Engineer: The target is barstar, the barnase inhibitor, from Flavobacteriaceae: MKIFKLNGKGFNTLNEFFDTIGELLVENNDWGKNWDALNDILYGGFIKTDCEEEFKLIWLNSEYSKINLTDFQDIVDLISEHKHITLELK

The starting design is an antibody Fv: VH: EVQLVQSGAEVKKPGESLKISCKGSGYRFRLYSTHWVRQAPGQRLEWMGSIDNYSGTTAYNQKFKDRFVFSLDTSVSTAYLQISSLKAEDTAVYYCARWNGVFFDYWGQGTTVTVSS VL: DIQMTQSPSSVSASVGDRVTITCSASQGIGRYLNWYQQKPGKAPKLLIYHATTLQSGVPSRFSGSGSGTDFTLTISSLQPEDFATYYCQYGGNPPYTFGGGTKLEIK

This is the structural model for those sequences.
Amino acid sequence: MKIFKLNGKGFNTLNEFFDTIGELLVENNDWGKNWDALNDILYGGFIKTDCEEEFKLIWLNSEYSKINLTDFQDIVDLISEHKHITLELK
Amino acid sequence: EVQLVQSGAEVKKPGESLKISCKGSGYRFRLYSTHWVRQAPGQRLEWMGSIDNYSGTTAYNQKFKDRFVFSLDTSVSTAYLQISSLKAEDTAVYYCARWNGVFFDYWGQGTTVTVSS
Amino acid sequence: DIQMTQSPSSVSASVGDRVTITCSASQGIGRYLNWYQQKPGKAPKLLIYHATTLQSGVPSRFSGSGSGTDFTLTISSLQPEDFATYYCQYGGNPPYTFGGGTKLEIK
């Protein structure tokens, strides 16, 4: 199972989050940077695996994000809708 | 439970206008886009276009660019399809559907529009 | 724009038969191909996404195969409730084009 680490101190806006998650999951960070496109990536359309294999996403410094990222809860809720993704808030 | 509920059937004359509503419930409306799909009697499904529930940005299939307008009222989680200058060939069932980035996962029940003189 | 061509346009089959429906894209679309089932008077229902991935709650007699330009939907043992029209749909980038449909009738 692949493990991806997201550093919550690396972004403070939705657009910065999109850039960061894209760097992590998408080849060349070349994608639409909107909610539909994020959901496409979360369905396993990202470059590092082309299947719905289970993977883990570790959100480091998630308490920082909870305070400083307006869309934090919406992102967490969207990721949590995907059964093949294990989200850990650290 | 995710639901999309559309306004009722319409019977119209050529040249009139109508506005179909599509109310979403049971999900975070602004995280998705709302799409419109037409099906004329006995015909295939036709993707008409979409509206991004977050930004209000629209995209139209070229075929539906001129007389068809998508809009939102996010305060009531509702998308709208307005059709002006109705023609007989606009007779169809009109669906709204939620796009999840990969497929249409929830659909409205459809709104039957009949345009006849 | 991507054009989707389905065949056959209709098929008659008996309960228990194996049924195969094909869909061809006008250019390579990778695995961005969805299959829907539509019963009369109802909205479509997703069966398969990403060409081969069975949606949760869909019976295992449904399967999808293919990539690139040529795709198939297979029903391994036809049941009475499978009487419907089946559509493929391009799901990559807009426009999200549907195939012409295949009407499955029970003999």
């Amino acid at each position: 199972m692949k493990i991806f680490k997201l550093n919550g101190k690396g972004f403070n806006t939705l657009n910065e989050f999109f850039d960061t998650i894209g760097e992590l999951l998408v080849e060349n960070n070349d994608w639409g940077k909107n909610w539909d496109a994020l959901n496409d990536i979360l369905y396993g359309g990202f470059i590092k695996t082309d299947c719905e294999e289970e993977f883990k996403l570790i959100w480091l410094n998630s308490e920082y994000s909870k305070i400083n990222l307006t869309d934090f809860q919406d992102i967490v809720d969207l990721i949590s809708e995907h059964k093949h993704i294990t989200l850990e808030l650290k | 439970e995710v639901q999309l509920v559309q306004s009722g059937a319409e019977v119209k004359k050529p040249g009139e206008s109508l506005k179909i509503s599509c109310k979403g419930s049971g999900y975070r409306f602004r995280l998705y886009s709302t799409h419109w799909v037409r099906q004329a009697p006995g015909q295939r499904l036709e993707w008409m276009g979409s509206i991004d529930n977050y930004s209000g940005t629209t995209a139209y299939n070229q075929k539906f660019k001129d007389r068809f307008v998508f809009s939102l009222d996010t305060s009531v989680s509702t998308a709208y399809l307005q059709i002006s200058s109705l023609k007989a060939e606009d007779t169809a069932v009109y669906y709204c559907a939620r796009w999840n980035g990969v497929f249409f996962d929830y659909w409205g029940q459809g709104t039957t529009v009949t345009v006849s003189s | 724009d991507i054009q989707m061509t389905q065949s056959p346009s209709s098929v008659s089959a008996s309960v228990g038969d194996r049924v195969t429906i094909t869909c061809s894209a006008s250019q390579g679309i990778g695995r961005y191909l969805n299959w829907y089932q539509q019963k009369p008077g109802k909205a479509p229902k997703l069966l398969i996404y990403h060409a081969t991935t069975l949606q949760s709650g869909v019976p295992s007699r449904f399967s999808g195969s293919g990539s690139g330009t040529d795709f198939t939907l297979t029903i391994s043992s036809l049941q009475p409730e499978d009487f419907a029209t089946y559509y493929c749909q391009y799901g990559g980038n807009p426009p999200y084009t549907f195939g012409g449909g295949t009407k499955l009738e029970i003999k």

How does it sit on the target?

Analyst: All structures and binding outcomes here are computed predictions, not measurements. Numbering is sequential along each chain, and antibody residues carry VH or VL. The first VH loop faces barstar's acidic D36, D71, D74, D77 and E81, while the second covers its L14 and W35. The third VH loop joins VL Y49 and VL H50 around target Y43.

Engineer: What do VH W99Y and VL N93V do?

Analyst: The design ranks worse than the start. VH W99 rests against target D36, and VL N93 has no consistent partner. Tyrosine may fit that spot less well, but the new pose is too uncertain to tell.

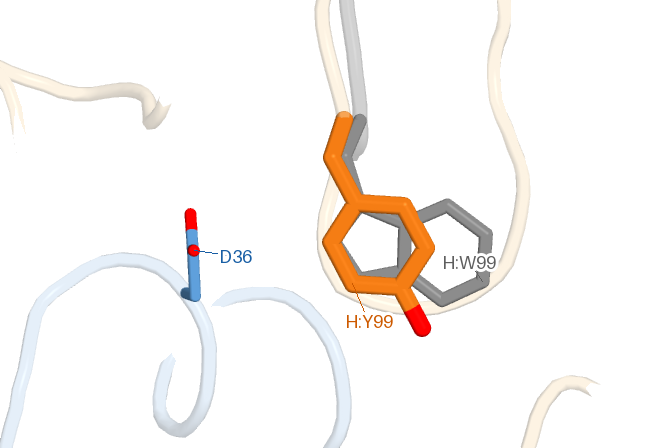
VH W99Y beside target D36, with the old side chain gray, the new one orange and the target blue. These views use one predicted model apiece and draw its polar contacts as dashes; the text follows the consensus of the predictions, so the two can differ.

Engineer: And VH L31G with VH G101N?

Analyst: Computed binding goes down sharply, with no reliable pose. Glycine removes the side chain lying against target W35 and D74, while asparagine may crowd the place where VH G101 grazes target D36, N39 and D40.

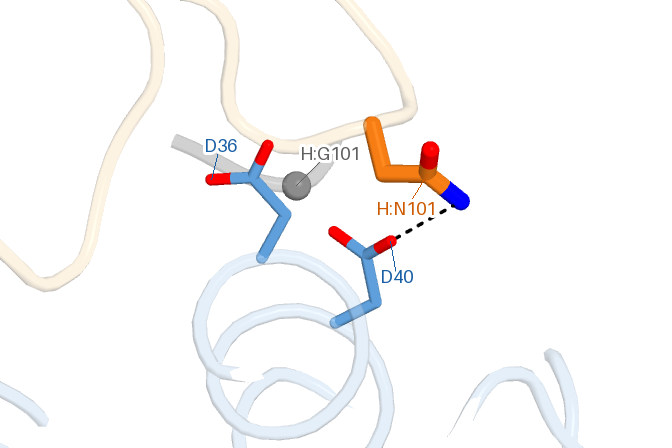
VH G101N with target D36 and D40.

Engineer: How about VH W99R and VH N100D?

Analyst: That ranks far worse. VH N100 hydrogen-bonds to target N39 and Y43, and VH W99 meets target D36. The new contacts are unresolved, but partly burying two charges could be costly.

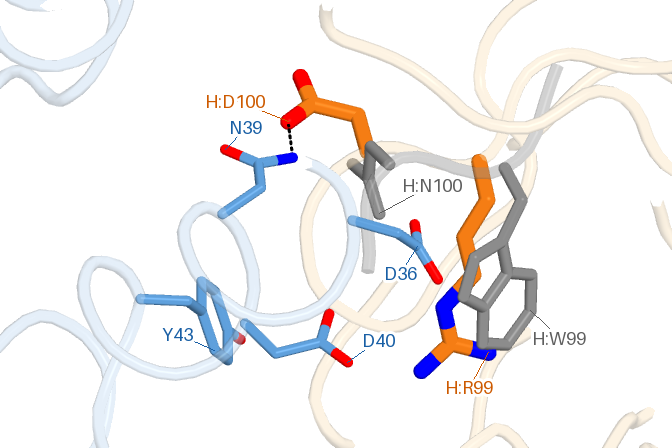
VH W99R and VH N100D with target D36, N39, D40 and Y43.

Engineer: What about VH D52H with VL R31N?

Analyst: The modelled interaction gets much weaker. VH D52 only brushes target N34, whereas VL R31 hydrogen-bonds to the backbone of target G44. Asparagine may not reach that far, though its placement is uncertain.

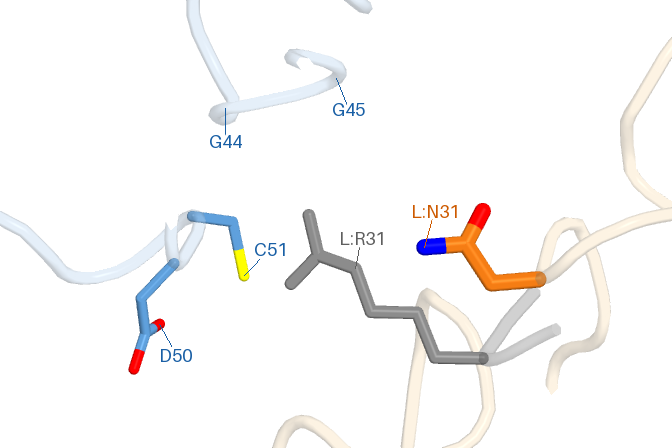
VL R31N with target G44, G45, D50 and C51.

Engineer: Suppose we take VH L31F and VH Y54I?

Analyst: They are computed to be strongly unfavorable. Both original side chains lean on target W35. No dependable pose emerges, but a bulkier residue beside a shorter, branched one plausibly spoils that shared hydrophobic fit.

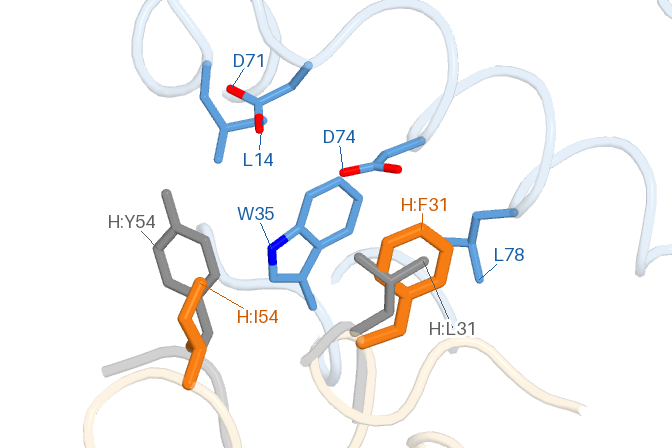
VH L31F and VH Y54I with target L14, W35, D71, D74 and L78.

Engineer: What comes of VH R30I and VH F103P?

Analyst: Computed binding falls steeply. Isoleucine cannot keep the arginine's salt bridges to target D71 and D74, and proline lacks the aromatic ring that meets target Y43. Either loss could matter, and the new arrangement is unclear.

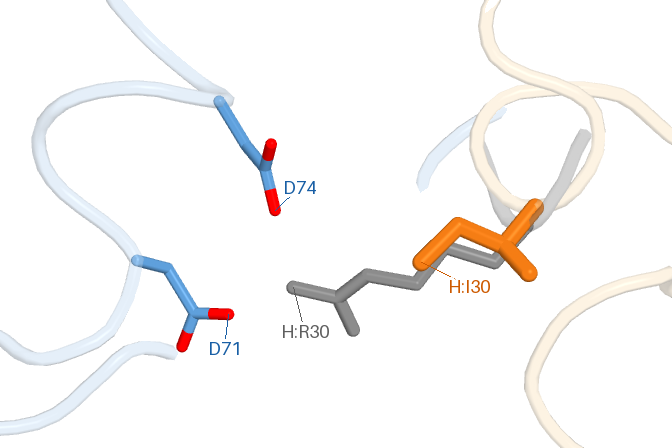
VH R30I laid onto the earlier design's pose, with target D71 and D74.

Engineer: And VH Y32F with VH F103Y?

Analyst: This design ranks worse. One substitution removes the hydroxyl suited to VH Y32's hydrogen bond with target E81, and the other adds one near target Y43. The lost bond is a possible cause, without a trustworthy pose to confirm it.

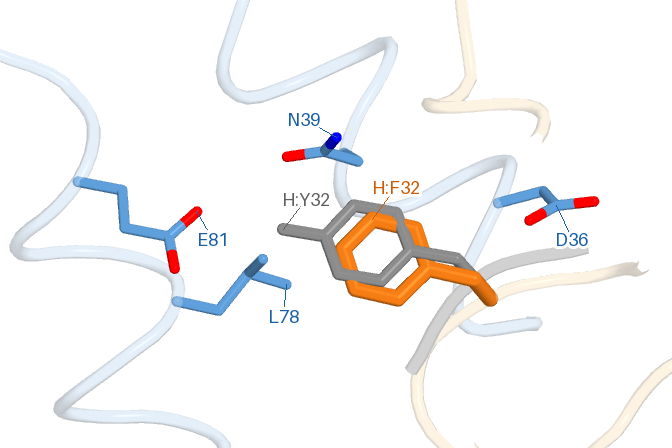
VH Y32F with target D36, N39, L78 and E81.

Engineer: How do VH R30L and VL Y32I fare?

Analyst: They rank far worse, and their placement is unsettled. VL Y32 merely skims target G45, so suspicion falls on again removing the positive charge that pairs with target D71 and D74.

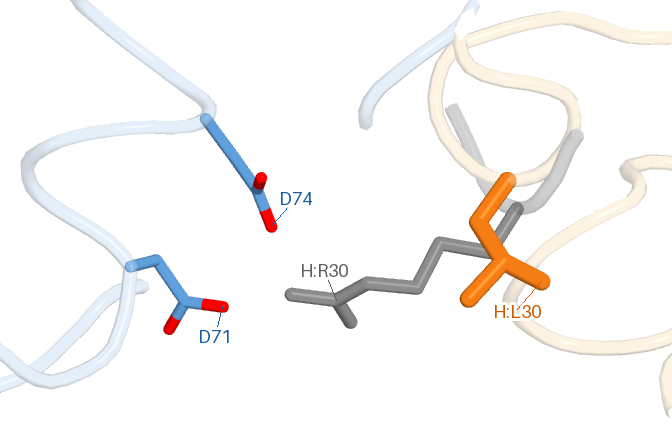
VH R30L with target D71 and D74.

Engineer: What about VH N100E and VH F103G?

Analyst: The modelled interaction weakens greatly. Both original residues press against target Y43. Removing a ring and turning a neutral amide into an acid probably disrupts that cluster, although the resulting geometry is uncertain.

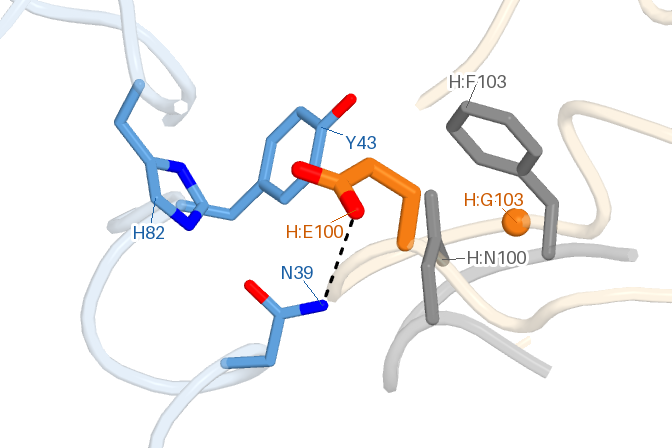
VH N100E and VH F103G with target N39, Y43 and H82.

Engineer: And VH N100Y together with VH G101N?

Analyst: That pair is computed to be highly unfavorable. Both add bulk where the loop approaches target N39 and Y43. With no clear pose, crowding of VH N100's hydrogen-bonding site remains an inference.

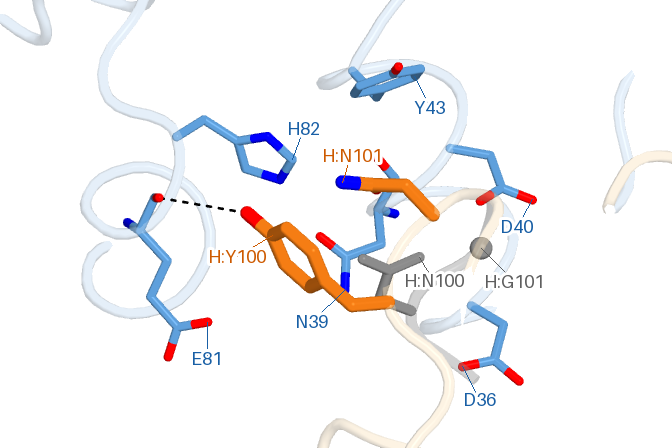
VH N100Y and VH G101N with target D36, N39, D40 and Y43.

Engineer: What happens with VH Y54V and VL H50Y?

Analyst: Computed binding drops a long way. Valine offers less surface to target L14 and W35, while tyrosine may be too large for the histidine's place against target Y43. Neither can be positioned reliably.

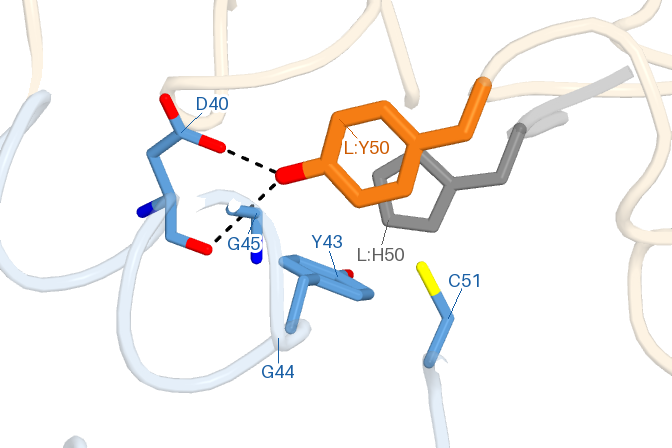
VL H50Y with target D40, Y43, G44, G45 and C51.

Engineer: How about two arginines, VH S33R and VL Y32R?

Analyst: The design ranks much worse. VH S33 hydrogen-bonds to target D36, and VL Y32 lightly touches target G45. The new contacts are unknown, but arginine's bulk may outweigh its attraction to this acidic surface.

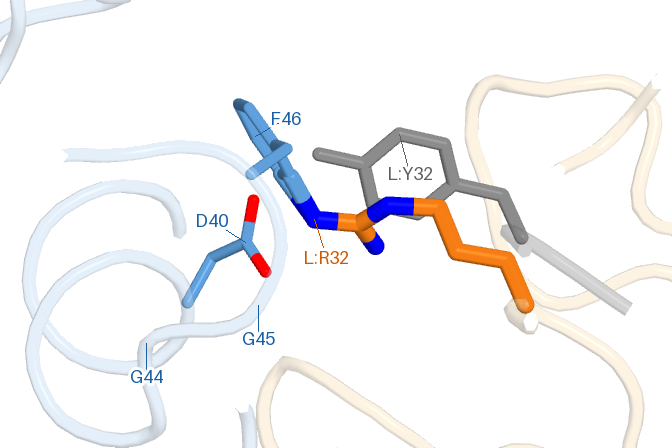
VL Y32R with target D40, G44, G45 and F46.

Engineer: And VH R28F with VH Y54F?

Analyst: The modelled interaction becomes far weaker, with an ambiguous pose. VH F54 retains a ring for target L14 and W35, so losing VH R28's salt bridges to target D74 and D77 seems the likelier cause, though the missing hydroxyl could contribute.

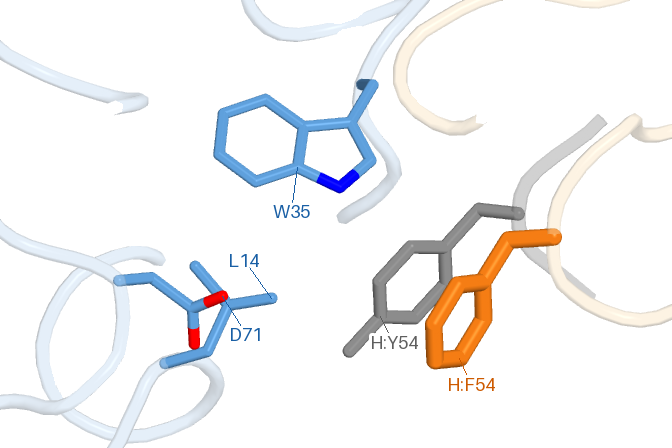
VH Y54F laid onto the earlier design's pose, with target L14, W35 and D71.

Engineer: What do VH Y32R and VH S33A give?

Analyst: A large fall in computed binding. The original residues hydrogen-bond to target E81 and D36, respectively, and both lose their hydroxyls. Arginine could in principle pair with glutamate, but no firm pose supports that.

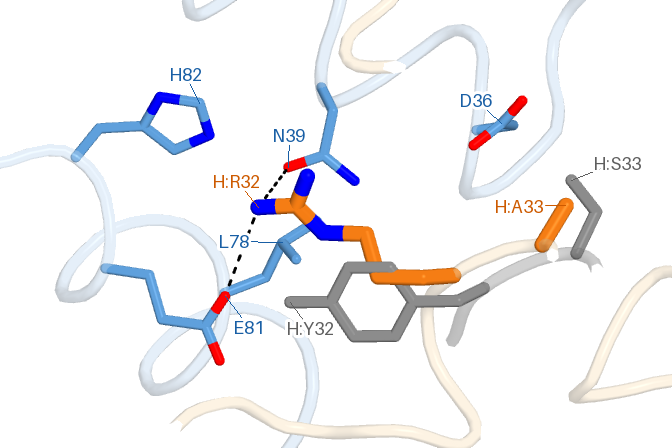
VH Y32R and VH S33A with target D36, N39, L78, E81 and H82.

Engineer: What about VH N100E with VL T53S?

Analyst: It ranks far worse, so the start remains the running best. VL T53 hardly reaches target E52. Although the pose is doubtful, that points toward the glutamate, whose side chain cannot donate hydrogen bonds as asparagine does and brings negative charge to an acidic target.

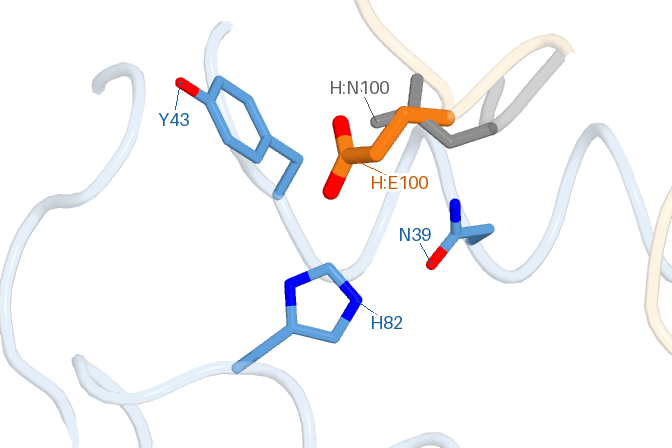
VH N100E with target N39, Y43 and H82.

Engineer: And VH W99L with VH F104L?

Analyst: This ranks better and becomes the running best. VH L99 keeps the contact with target D36, while VH position 104 has no stable target partner before or after. VH N100 gains a hydrogen bond to target N39, and VL H50 now meets target C51. VH V102 shifts from target Y43 to D40, and VL Y49 also leaves target Y43. The leucines may let the loop settle differently, but neither can be credited alone.

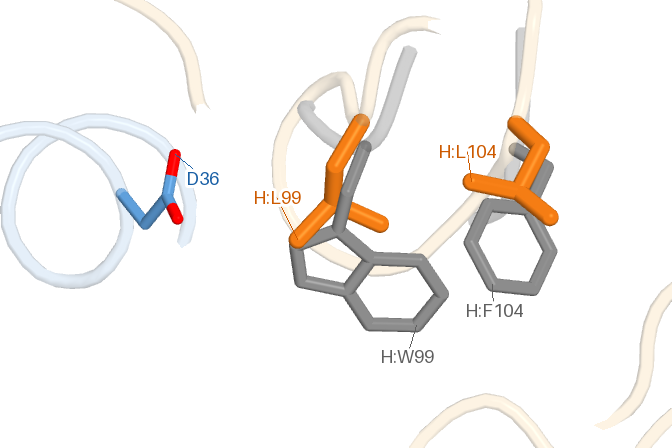
VH W99L and VH F104L with target D36.

Engineer: Keeping those, what do VH D52I and VH V102A do?

Analyst: Computed binding goes up, making this the running best. VH D52 only grazes target N34, whereas isoleucine rests against target D36, and alanine retains just a faint touch on target D40. VH L31 gains a backbone hydrogen bond with target W35 and contact with D77, and VH Y54 hydrogen-bonds to target D71. In exchange, VH R30 loses its salt bridge to target D71, and VH S33 its backbone bond with target D36. Removing an acid near target D36 may ease repulsion. Yet histidine also removes it, in a pair that ranks far worse, so shape or the accompanying substitution probably matters too.

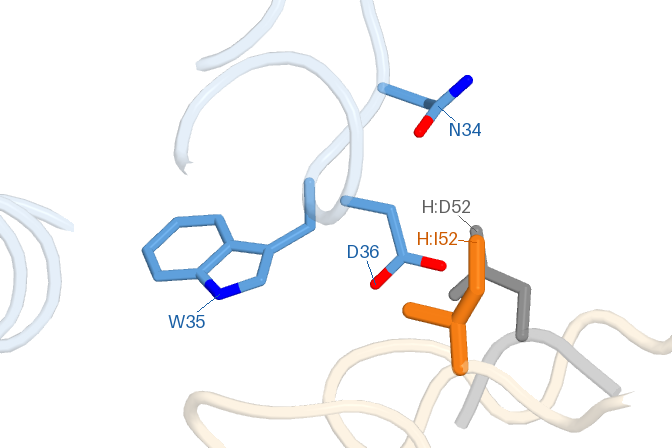
VH D52I with target N34, W35 and D36.

Engineer: From there, what about VH G101S and VH F103L?

Analyst: The modelled interaction gets much weaker, so neither is kept. Serine lies against target Y43, which glycine only brushes, but leucine loses the phenylalanine's contact with that ring, and VH N100 loses its hydrogen bond to it. VH L99 leaves target D36, and VH R28 gives up its salt bridge to target D74 while gaining contact with D77. Disturbing the fit around target Y43 appears to loosen the wider interface.

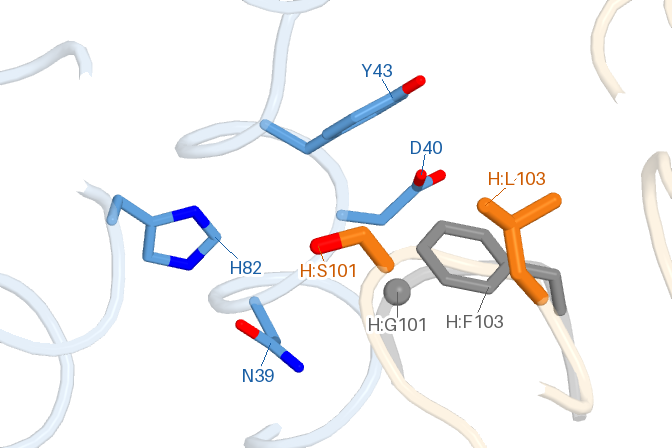
VH G101S and VH F103L with target N39, D40, Y43 and H82.

Engineer: Which design is best overall?

Analyst: The one carrying VH D52I, VH W99L, VH V102A and VH F104L. It ranks far better than the start, with moderate confidence in its predicted interface: VH: EVQLVQSGAEVKKPGESLKISCKGSGYRFRLYSTHWVRQAPGQRLEWMGSIINYSGTTAYNQKFKDRFVFSLDTSVSTAYLQISSLKAEDTAVYYCARLNGAFLDYWGQGTTVTVSS VL: DIQMTQSPSSVSASVGDRVTITCSASQGIGRYLNWYQQKPGKAPKLLIYHATTLQSGVPSRFSGSGSGTDFTLTISSLQPEDFATYYCQYGGNPPYTFGGGTKLEIK

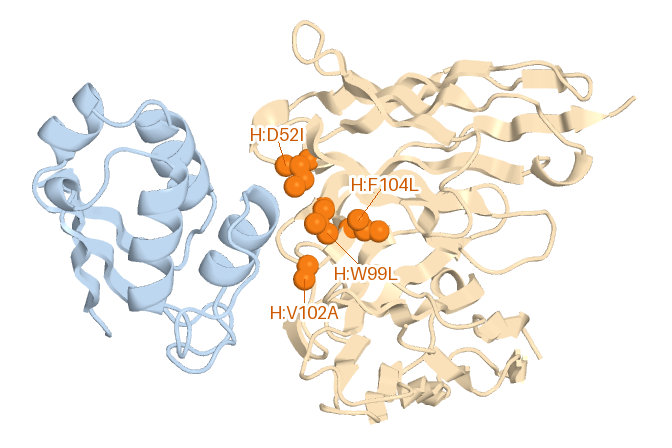
The final complex, with barstar pale blue, the antibody pale orange and side chains that differ from the start as orange spheres.

Engineer: So what does this target want from a binder?

Analyst: The predictions favor well-placed partners for barstar's acids. Arginines supply salt bridges, VH R28 to target D74 and D77 and VH R30 to target D74. Hydroxyl-bearing residues supply hydrogen bonds: VH Y32 to target E81, VH S33 to target D36, VH Y54 to target D71 and D74, VL Y32 to target D40, and VL Y49 to target E52.

They also favor covering two aromatic residues. Target W35 takes VH L31 and VH Y54, while target Y43 takes the rings of VH F103 and VL H50, plus the neutral amide of VH N100, which also bonds to target N39. Beside target D36, the preferred design has aliphatic VH I52 and VH L99, accompanied by VH A102 and VH L104.

The predictions disfavor designs that make those arginines hydrophobic, put an acid or a large ring at VH 100, enlarge VH G101 or VH S33, or remove the aromatic ring at VH 103. Because the substitutions all come in pairs, each preference at a single position remains an inference.